# Nanobody mutations against Immunity protein 51 of a polymorphic toxin system

Target, Immunity protein 51: MTADRETFDPLVLIEYDHRPGSYGLLLTDDRMVEVDEAFEAAGQQNGGYGWEAVARSAVRTRAPHLEGRFRYDPEAGMFVAYGDDGAALRELGALLAEAFRDRAALRGLLDAADPDWFD

Starting nanobody, numbered sequentially along the chain: EVQLLESGGGEVQPGGSLRLSCAASGFTFSSLLMSWYRQAPGKQREWVSTIYFRGSTDYAESVKGRFTISRDNAKNTLYLQMSSLRAEDTAVYYCARFNLFNLTDLTIVKPDVWGQGTLVTVKP

This is the structural model for those sequences.
């Protein structure tokens, strides 16, 4: 299955060779820096863990039907959501790409996030 | 130079145990996915187990409950503890690295570094 980069930019959907039909939705720190100001204004750290919090917020407030359909595996320099439900990961990718492109939407997701999601 | 070097293979009776090690050099170990694969004589290489960034693990159905993947980031070493070994576990075992930070093709991500392998023989 081929990722549609034009729908997801800056996020990327990949398939893991080790488990065909298993996918990862990725965002890396070289692109995260483009929205540092939104995280700084919200008093939150930008990075893989911060984008996990954004993803949880988007699922809870915008797309609750996605709950439980993928797992998160970020590290400091990379956001990762993964699982075998490619349709759910594509929906998440679209939500996060929208937030990336719209600073007000991103700030709204940060402000709506549970403080416990940020560590 | 980036290298992965497996060790710990050998001959074992059915029901026995072995611990495989994979020493990594030339890269930062903690930021990468690590996996074990195996290849039995005359067969295609098959995935065995993966350990993810945050330490979550996944296993092929054929080894689940018998094998445990782990790693020691301070020692740059990946492990595979094998228990309840069976004749069908006989294979050359390889460790492998995925580097998600250096993607040039965004469709299928394959391991970018492989070890030379270590042979495990489970007697019939």
């Amino acid at each position: 299955m081929t990722a549609d980069r034009e729908t997801f930019d800056p996020l990327v959907l990949i398939e893991y060779d080790h488990r065909p039909g298993s996918y990862g939705l990725l965002l890396t720190d070289d692109r995260m820096v483009e929205v540092d100001e939104a995280f700084e204004a919200a008093g939150q750290q930008n990075g893989g863990y911060g984008w996990e919090a954004v993803a949880r917020s988007a699922v809870r407030t915008r797309a609750p039907h996605l709950e439980g359909r993928f797992r998160y595996d970020p590290e400091a320099g990379m956001f990762v959501a993964y699982g075998d439900d490619g349709a759910a990961l594509r929906e998440l990718g679209a939500l996060l790409a929208e937030a990336f492109r719209d600073r007000a939407a991103l700030r709204g997701l940060l402000d709506a996030a549970d403080p416990d999601w940020f560590d | 130079e980036v290298q992965l070097l497996e060790s710990g293979g050998g001959e074992v009776q059915p029901g026995g145990s072995l611990r495989l090690s994979c020493a990594a050099s030339g890269f930062t170990f903690s930021s990468l996915l690590m996996s074990w694969y195996r290849q039995a004589p005359g067969k295609q290489r098959e995935w065995v187990s993966t350990i993810y960034f945050r330490g979550s693990t996944d296993y092929a159905e054929s080894v689940k409950g018998r094998f445990t993947i782990s790693r020691d980031n301070a020692k740059n070493t990946l492990y595979l503890q094998m228990s309840s070994l069976r004749a069908e576990d006989t294979a050359v075992y390889y460790c492998a690295r995925f580097n998600l930070f250096n993607l040039t093709d965004l469709t299928i991500v394959k391991p970018d570094v492989w070890g030379q392998g270590t042979l495990v023989t489970v007697k019939p």

All structures and outcomes here are computed predictions, with no binding measured.

## 1. Leu33 to Val

The nanobody's Leu33, in CDR1, rests against target Tyr16. With valine there, the candidate scores about the same, so the starting design remains the template, the best design so far. The shorter side chain makes no steady target contact, which suggests that leucine's contact contributes little.

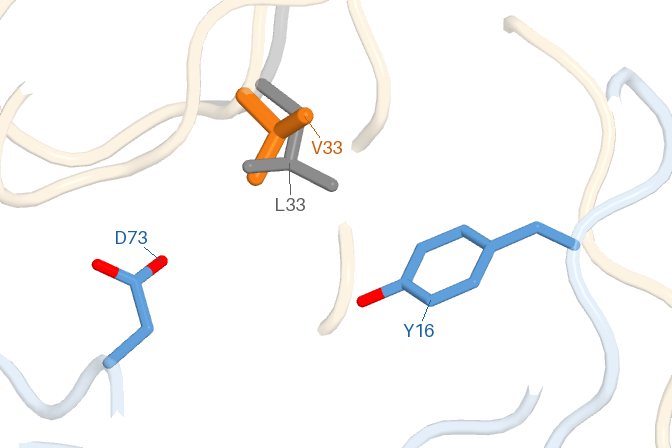
Leu33 to Val near Tyr16 and Asp73, with the old side chain gray, the new one orange and target residues blue. Here and below, any dashes link polar atoms that lie close in one sampled model; some don't hold up in repeat predictions, and the text doesn't count them.

## 2. Val109 to Arg

In CDR3, Val109 touches target Ile14 and forms backbone hydrogen bonds with target Glu15 and Asp17. The arginine candidate is a far poorer predicted binder and is dropped. It cannot be placed on the target with confidence, so its contacts are unknown. A long, charged side chain probably fits badly beside the hydrophobic isoleucine.

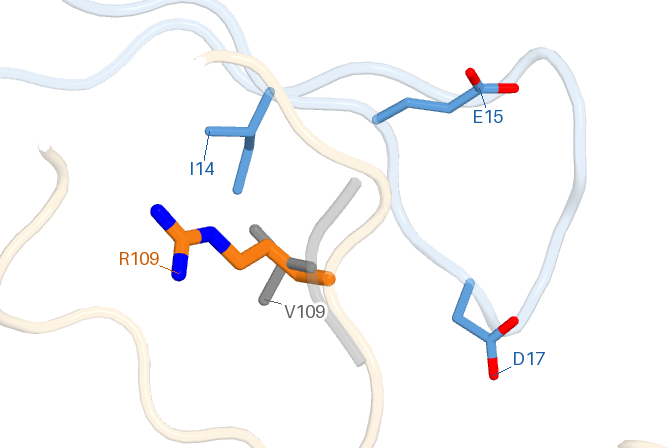
Val109 to Arg, with target Ile14, Glu15 and Asp17.

## 3. Leu33 to Met

Methionine now replaces the CDR1 leucine lying against target Tyr16. Predicted binding is essentially unchanged, and leucine stays. Met33 keeps the tyrosine contact, though some packing is lost elsewhere. The position appears to tolerate different hydrophobic shapes.

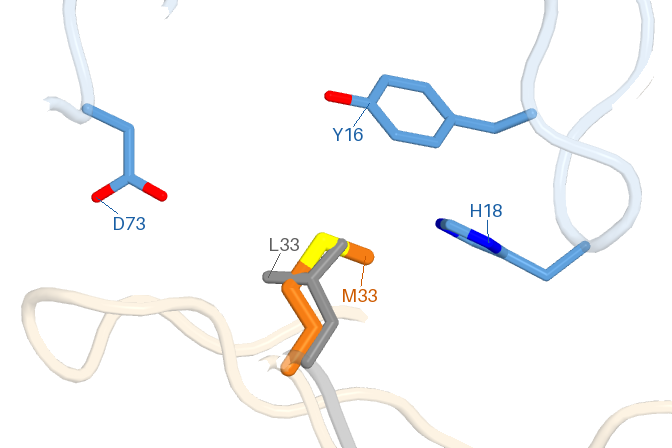
Leu33 to Met, with target Tyr16, His18 and Asp73.

## 4. Phe101 to Arg

Phe101 in CDR3 lies against target Glu75, Gly77 and Met78. Arginine gives a better predicted binder, which becomes the template.

Arg101 still touches target Met78, and adds a salt bridge to Asp29 and a hydrogen bond to the Gly77 backbone. The binder's Asp105 and Leu106 also gain hydrogen bonds to the backbone of target Leu13. Arginine likely suits this acidic patch because its stem can pack while its tip pairs with a carboxylate.

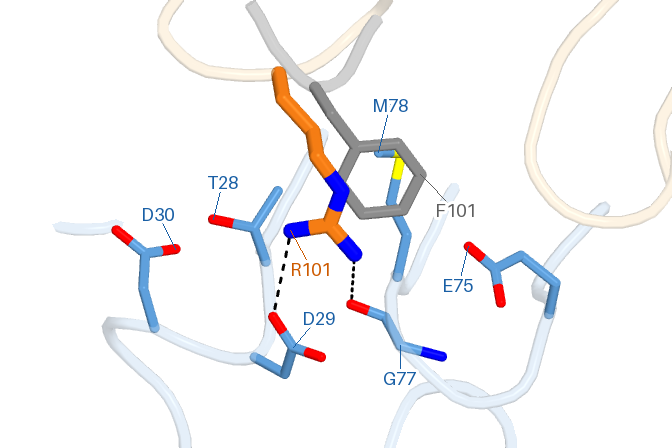
Phe101 to Arg, with target Asp29, Glu75, Gly77 and Met78.

## 5. Thr50 to Asn

Thr50 in CDR2 sits against target His18. The asparagine candidate is inferior by the score and is set aside. Asn50 forms a hydrogen bond to that histidine, but the binder's Tyr52 loses its own while gaining contact with target Asp73 and Tyr82. The original arrangement around the histidine may be the more favorable one.

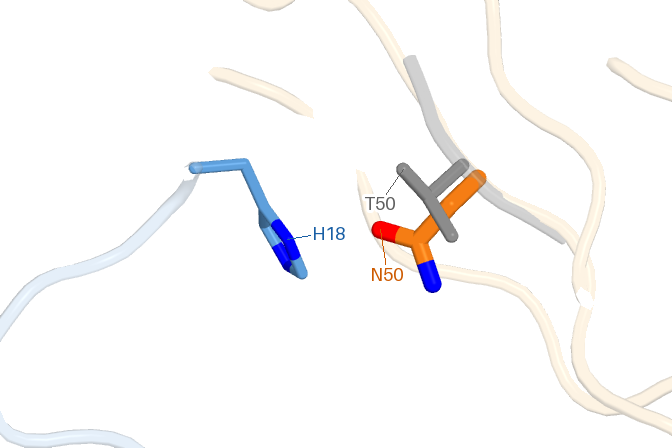
Thr50 to Asn, beside target His18.

## 6. Leu106 to Gly

The template's Leu106, in CDR3, engages the target only through a backbone hydrogen bond with Leu13. Removing the side chain gives a candidate that is superior by the score, and glycine is carried forward.

The backbone bond survives, and neighboring Asp105 gains a salt bridge to target Arg5 and contact with target Val12. The binder's Tyr52 also regains contact with target Tyr82. Glycine's flexibility may help CDR3 settle along the target strand.

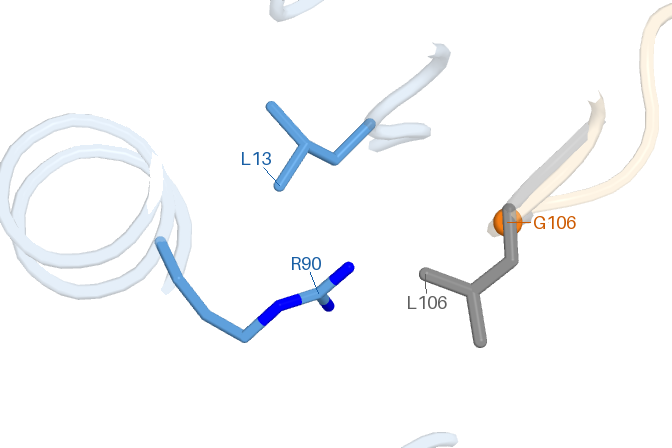
Leu106 to Gly, with target Leu13 and Arg90.

## 7. Arg101 to Gly

This mutation removes the CDR3 side chain that reaches target Asp29, Gly77 and Met78. The result is far inferior by the score, so arginine stays. Gly101 only grazes the methionine, and the salt bridge and hydrogen bond are gone. This supports the idea that Arg101 anchors the loop.

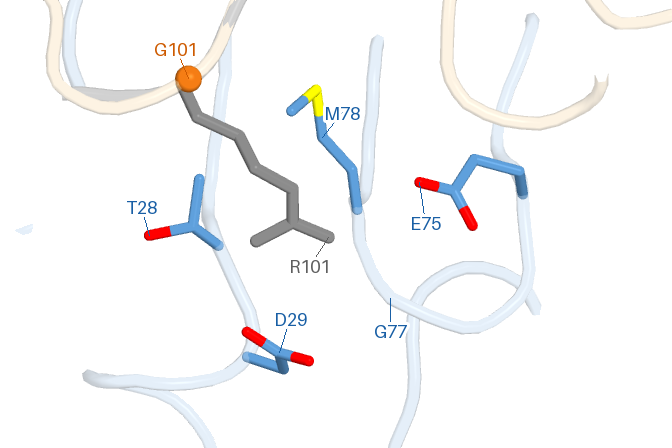
Arg101 to Gly, with target Thr28, Asp29, Gly77 and Met78.

## 8. Thr107 to Val

In the template, CDR3's Thr107 pairs backbone to backbone with target Glu15. Valine scores about level with it and is not adopted. Val107 keeps the hydrogen bond and adds contact with target Ile14. Apparently neither that contact nor threonine's hydroxyl is decisive.

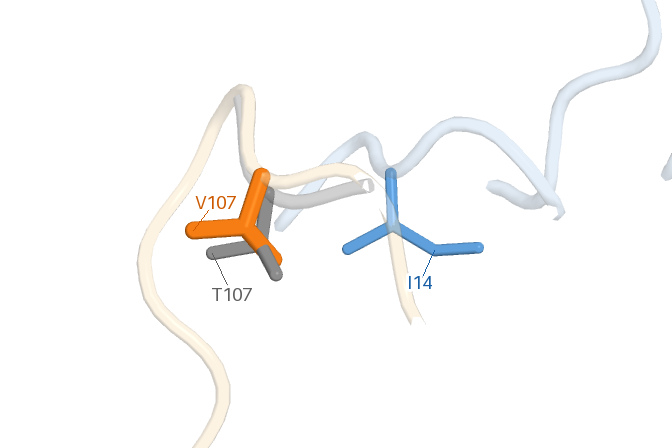
Thr107 to Val, beside target Ile14.

## 9. Thr107 to His

Histidine puts a ring on the same binder position, whose backbone bonds to target Glu15. This is a poorer predicted binder, and threonine remains. The backbone bond holds, but the binder's Asp105 loses its contacts with target Arg5 and Val12. The ring may be awkward to accommodate, although the contacts do not establish the cause.

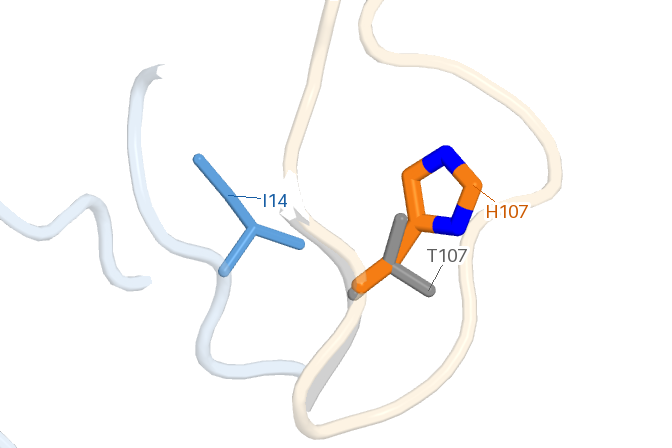
Thr107 to His, beside target Ile14.

## 10. Thr107 to Glu

Next, the binder's Thr107, backbone partner of target Glu15, becomes an acidic residue. The score hardly moves, and the template stands. Glu107 keeps the backbone bond, while binder Asp105 loses the same contacts as it does with histidine. Those losses alone are therefore unlikely to explain the histidine result.

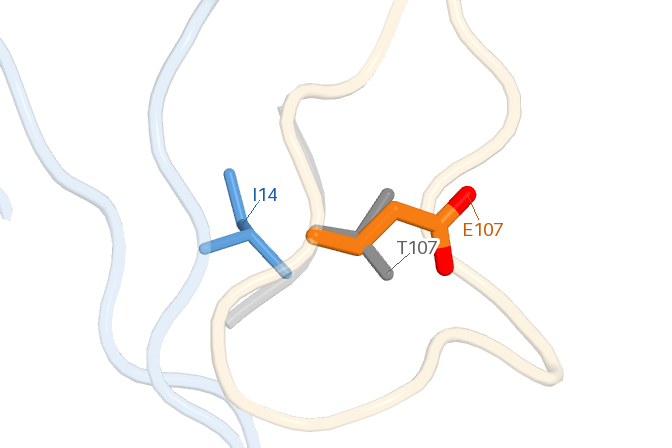
Thr107 to Glu, beside target Ile14.

## 11. Arg54 to Tyr

Arg54 in CDR2 forms a salt bridge with target Glu52, touches target Tyr49, Asp73 and Pro74, and bonds to that aspartate through its backbone. Tyrosine makes a comparable predicted binder and is not kept.

Tyr54 lies against target Asp73 and Tyr82, and the binder's Ser31 gains a hydrogen bond to target Glu75. Either the new contacts compensate, or the lost salt bridge is worth little.

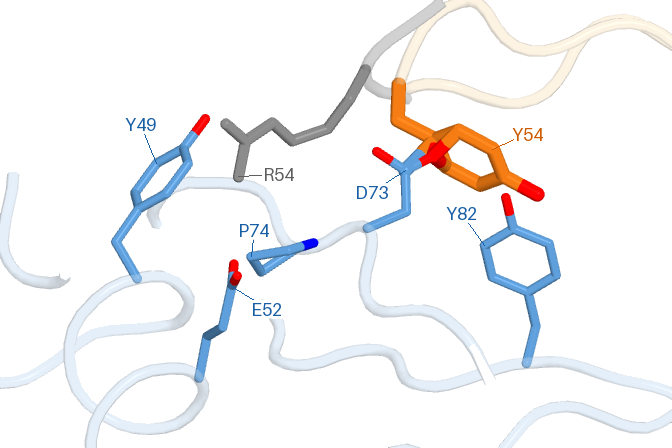
Arg54 to Tyr, with target Tyr49, Glu52, Asp73, Pro74 and Tyr82.

## 12. Ser56 to Arg

Ser56 in CDR2 only brushes target Tyr82. By the score, the arginine candidate is superior, and it takes over as the template. Arg56 packs against that tyrosine and forms a salt bridge with target Asp73, while the binder's Tyr52 shifts from target Tyr82 to Tyr16. The likely benefit is a positive charge with enough reach to meet the acidic loop.

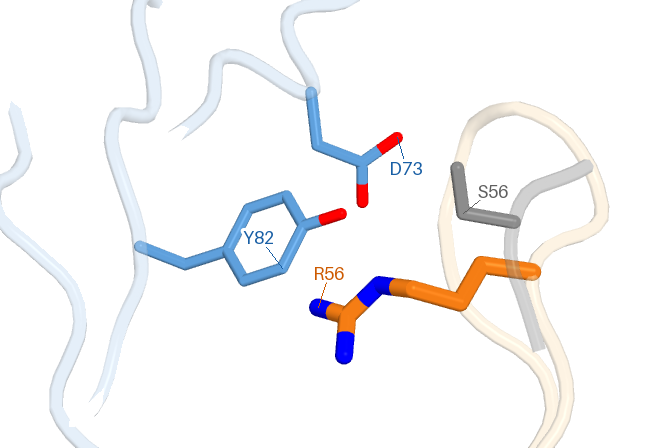
Ser56 to Arg, with target Asp73 and Tyr82.

## 13. Arg54 to Gly

Glycine removes the CDR2 side chain that contacts target Tyr49, Glu52, Asp73 and Pro74. Predicted binding stays about the same, and the template keeps arginine. Gly54 still bonds to target Asp73 through its backbone, and binder Thr50 gains a hydrogen bond to target His18, though binder Phe53 and Leu100 lose packing. Together with the tyrosine result, this suggests that the Arg54 side chain is dispensable.

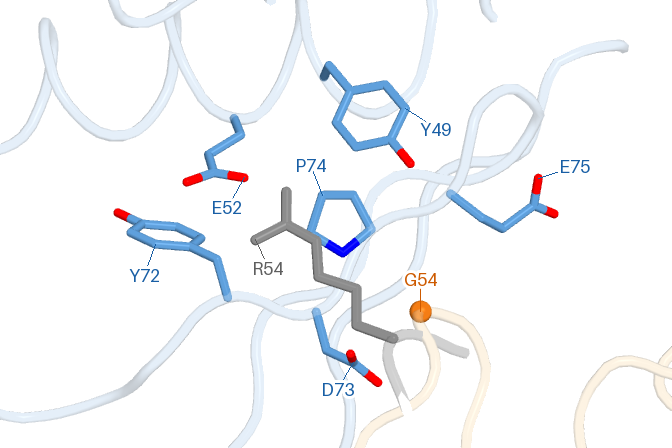
Arg54 to Gly, with target Tyr49, Glu52, Asp73 and Pro74.

## 14. Thr107 to Arg

Back in CDR3, arginine replaces the threonine whose backbone pairs with target Glu15. The mutation yields a poorer predicted binder and is discarded. The backbone bond persists and nothing else shifts, so the contacts leave the decline unexplained.

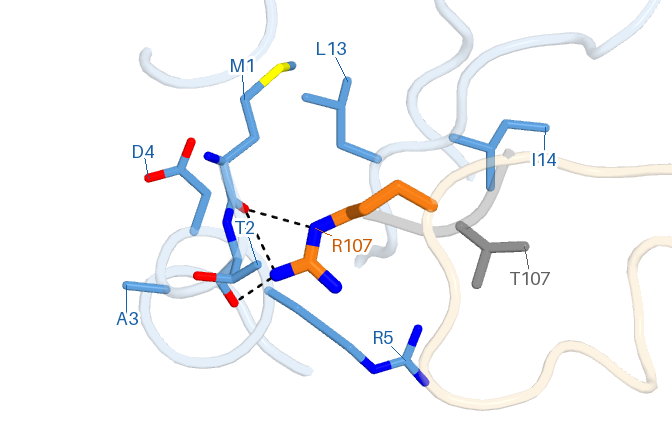
Thr107 to Arg, with target Met1 through Arg5, Leu13 and Ile14.

## 15. Thr104 to Ile

Thr104 in CDR3 makes only glancing contact with target Arg5, Val12 and Ile14. Isoleucine leaves the score roughly where it is, so the template is unchanged. The new side chain merely skims target Val12 and Ile14, probably too lightly for added hydrophobicity to help.

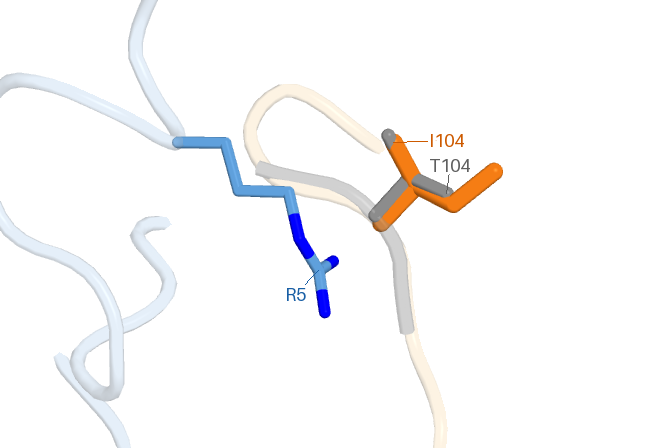
Thr104 to Ile, near target Arg5.

## 16. Val109 to His

Histidine replaces the CDR3 valine that touches target Ile14 and bonds to the backbone of Glu15 and Asp17. This candidate is far inferior by the score, and valine stays. His109 retains all those contacts, so they do not explain the drop. Since arginine also fares badly, the site plausibly needs a compact, nonpolar side chain.

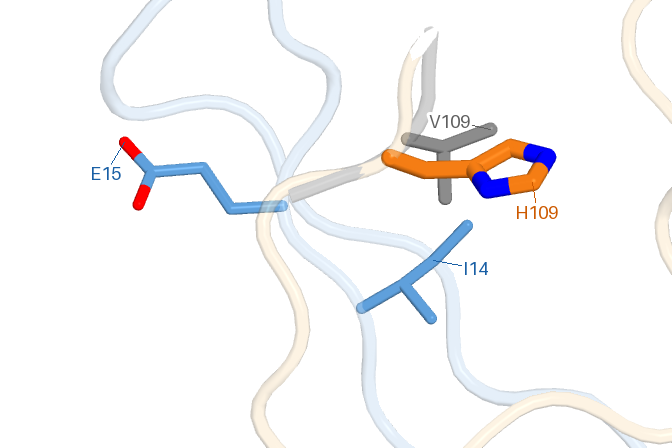
Val109 to His, with target Ile14 and Glu15.

## What the predictions favor

The best design is candidate 12, which combines Phe101 to Arg, Leu106 to Gly and Ser56 to Arg. It is a far better predicted binder than the start, with a confidently modelled interface.

Final sequence: EVQLLESGGGEVQPGGSLRLSCAASGFTFSSLLMSWYRQAPGKQREWVSTIYFRGRTDYAESVKGRFTISRDNAKNTLYLQMSSLRAEDTAVYYCARFNLRNLTDGTIVKPDVWGQGTLVTVKP

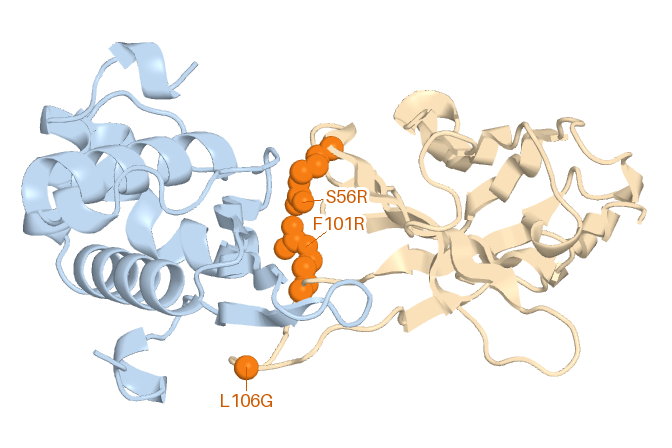
The final complex, with the target pale blue, the binder pale orange and the side chains that differ from the start as orange spheres.

The predictions favor a CDR3 whose backbone pairs with target Leu13, Glu15 and Asp17. Along this stretch of the binder, they prefer glycine to leucine at 106 and a compact valine at 109, while 107 accepts threonine, valine or glutamate. They also favor arginines at binder positions 101 and 56, each combining packing with a salt bridge, to target Asp29 and Asp73 respectively. Binder Thr50 and Tyr52 appear well matched to target His18.

In the model, hydrophobic Phe53 and Leu100 of the binder cover target Met78, and binder Asp58 pairs with target Arg19, but no mutation tests them. Binder positions 33, 54 and 104 tolerate the substitutions tried. The changes to avoid, by these predictions, are arginine or histidine at 107 and asparagine at 50, and above all glycine at 101 and arginine or histidine at 109.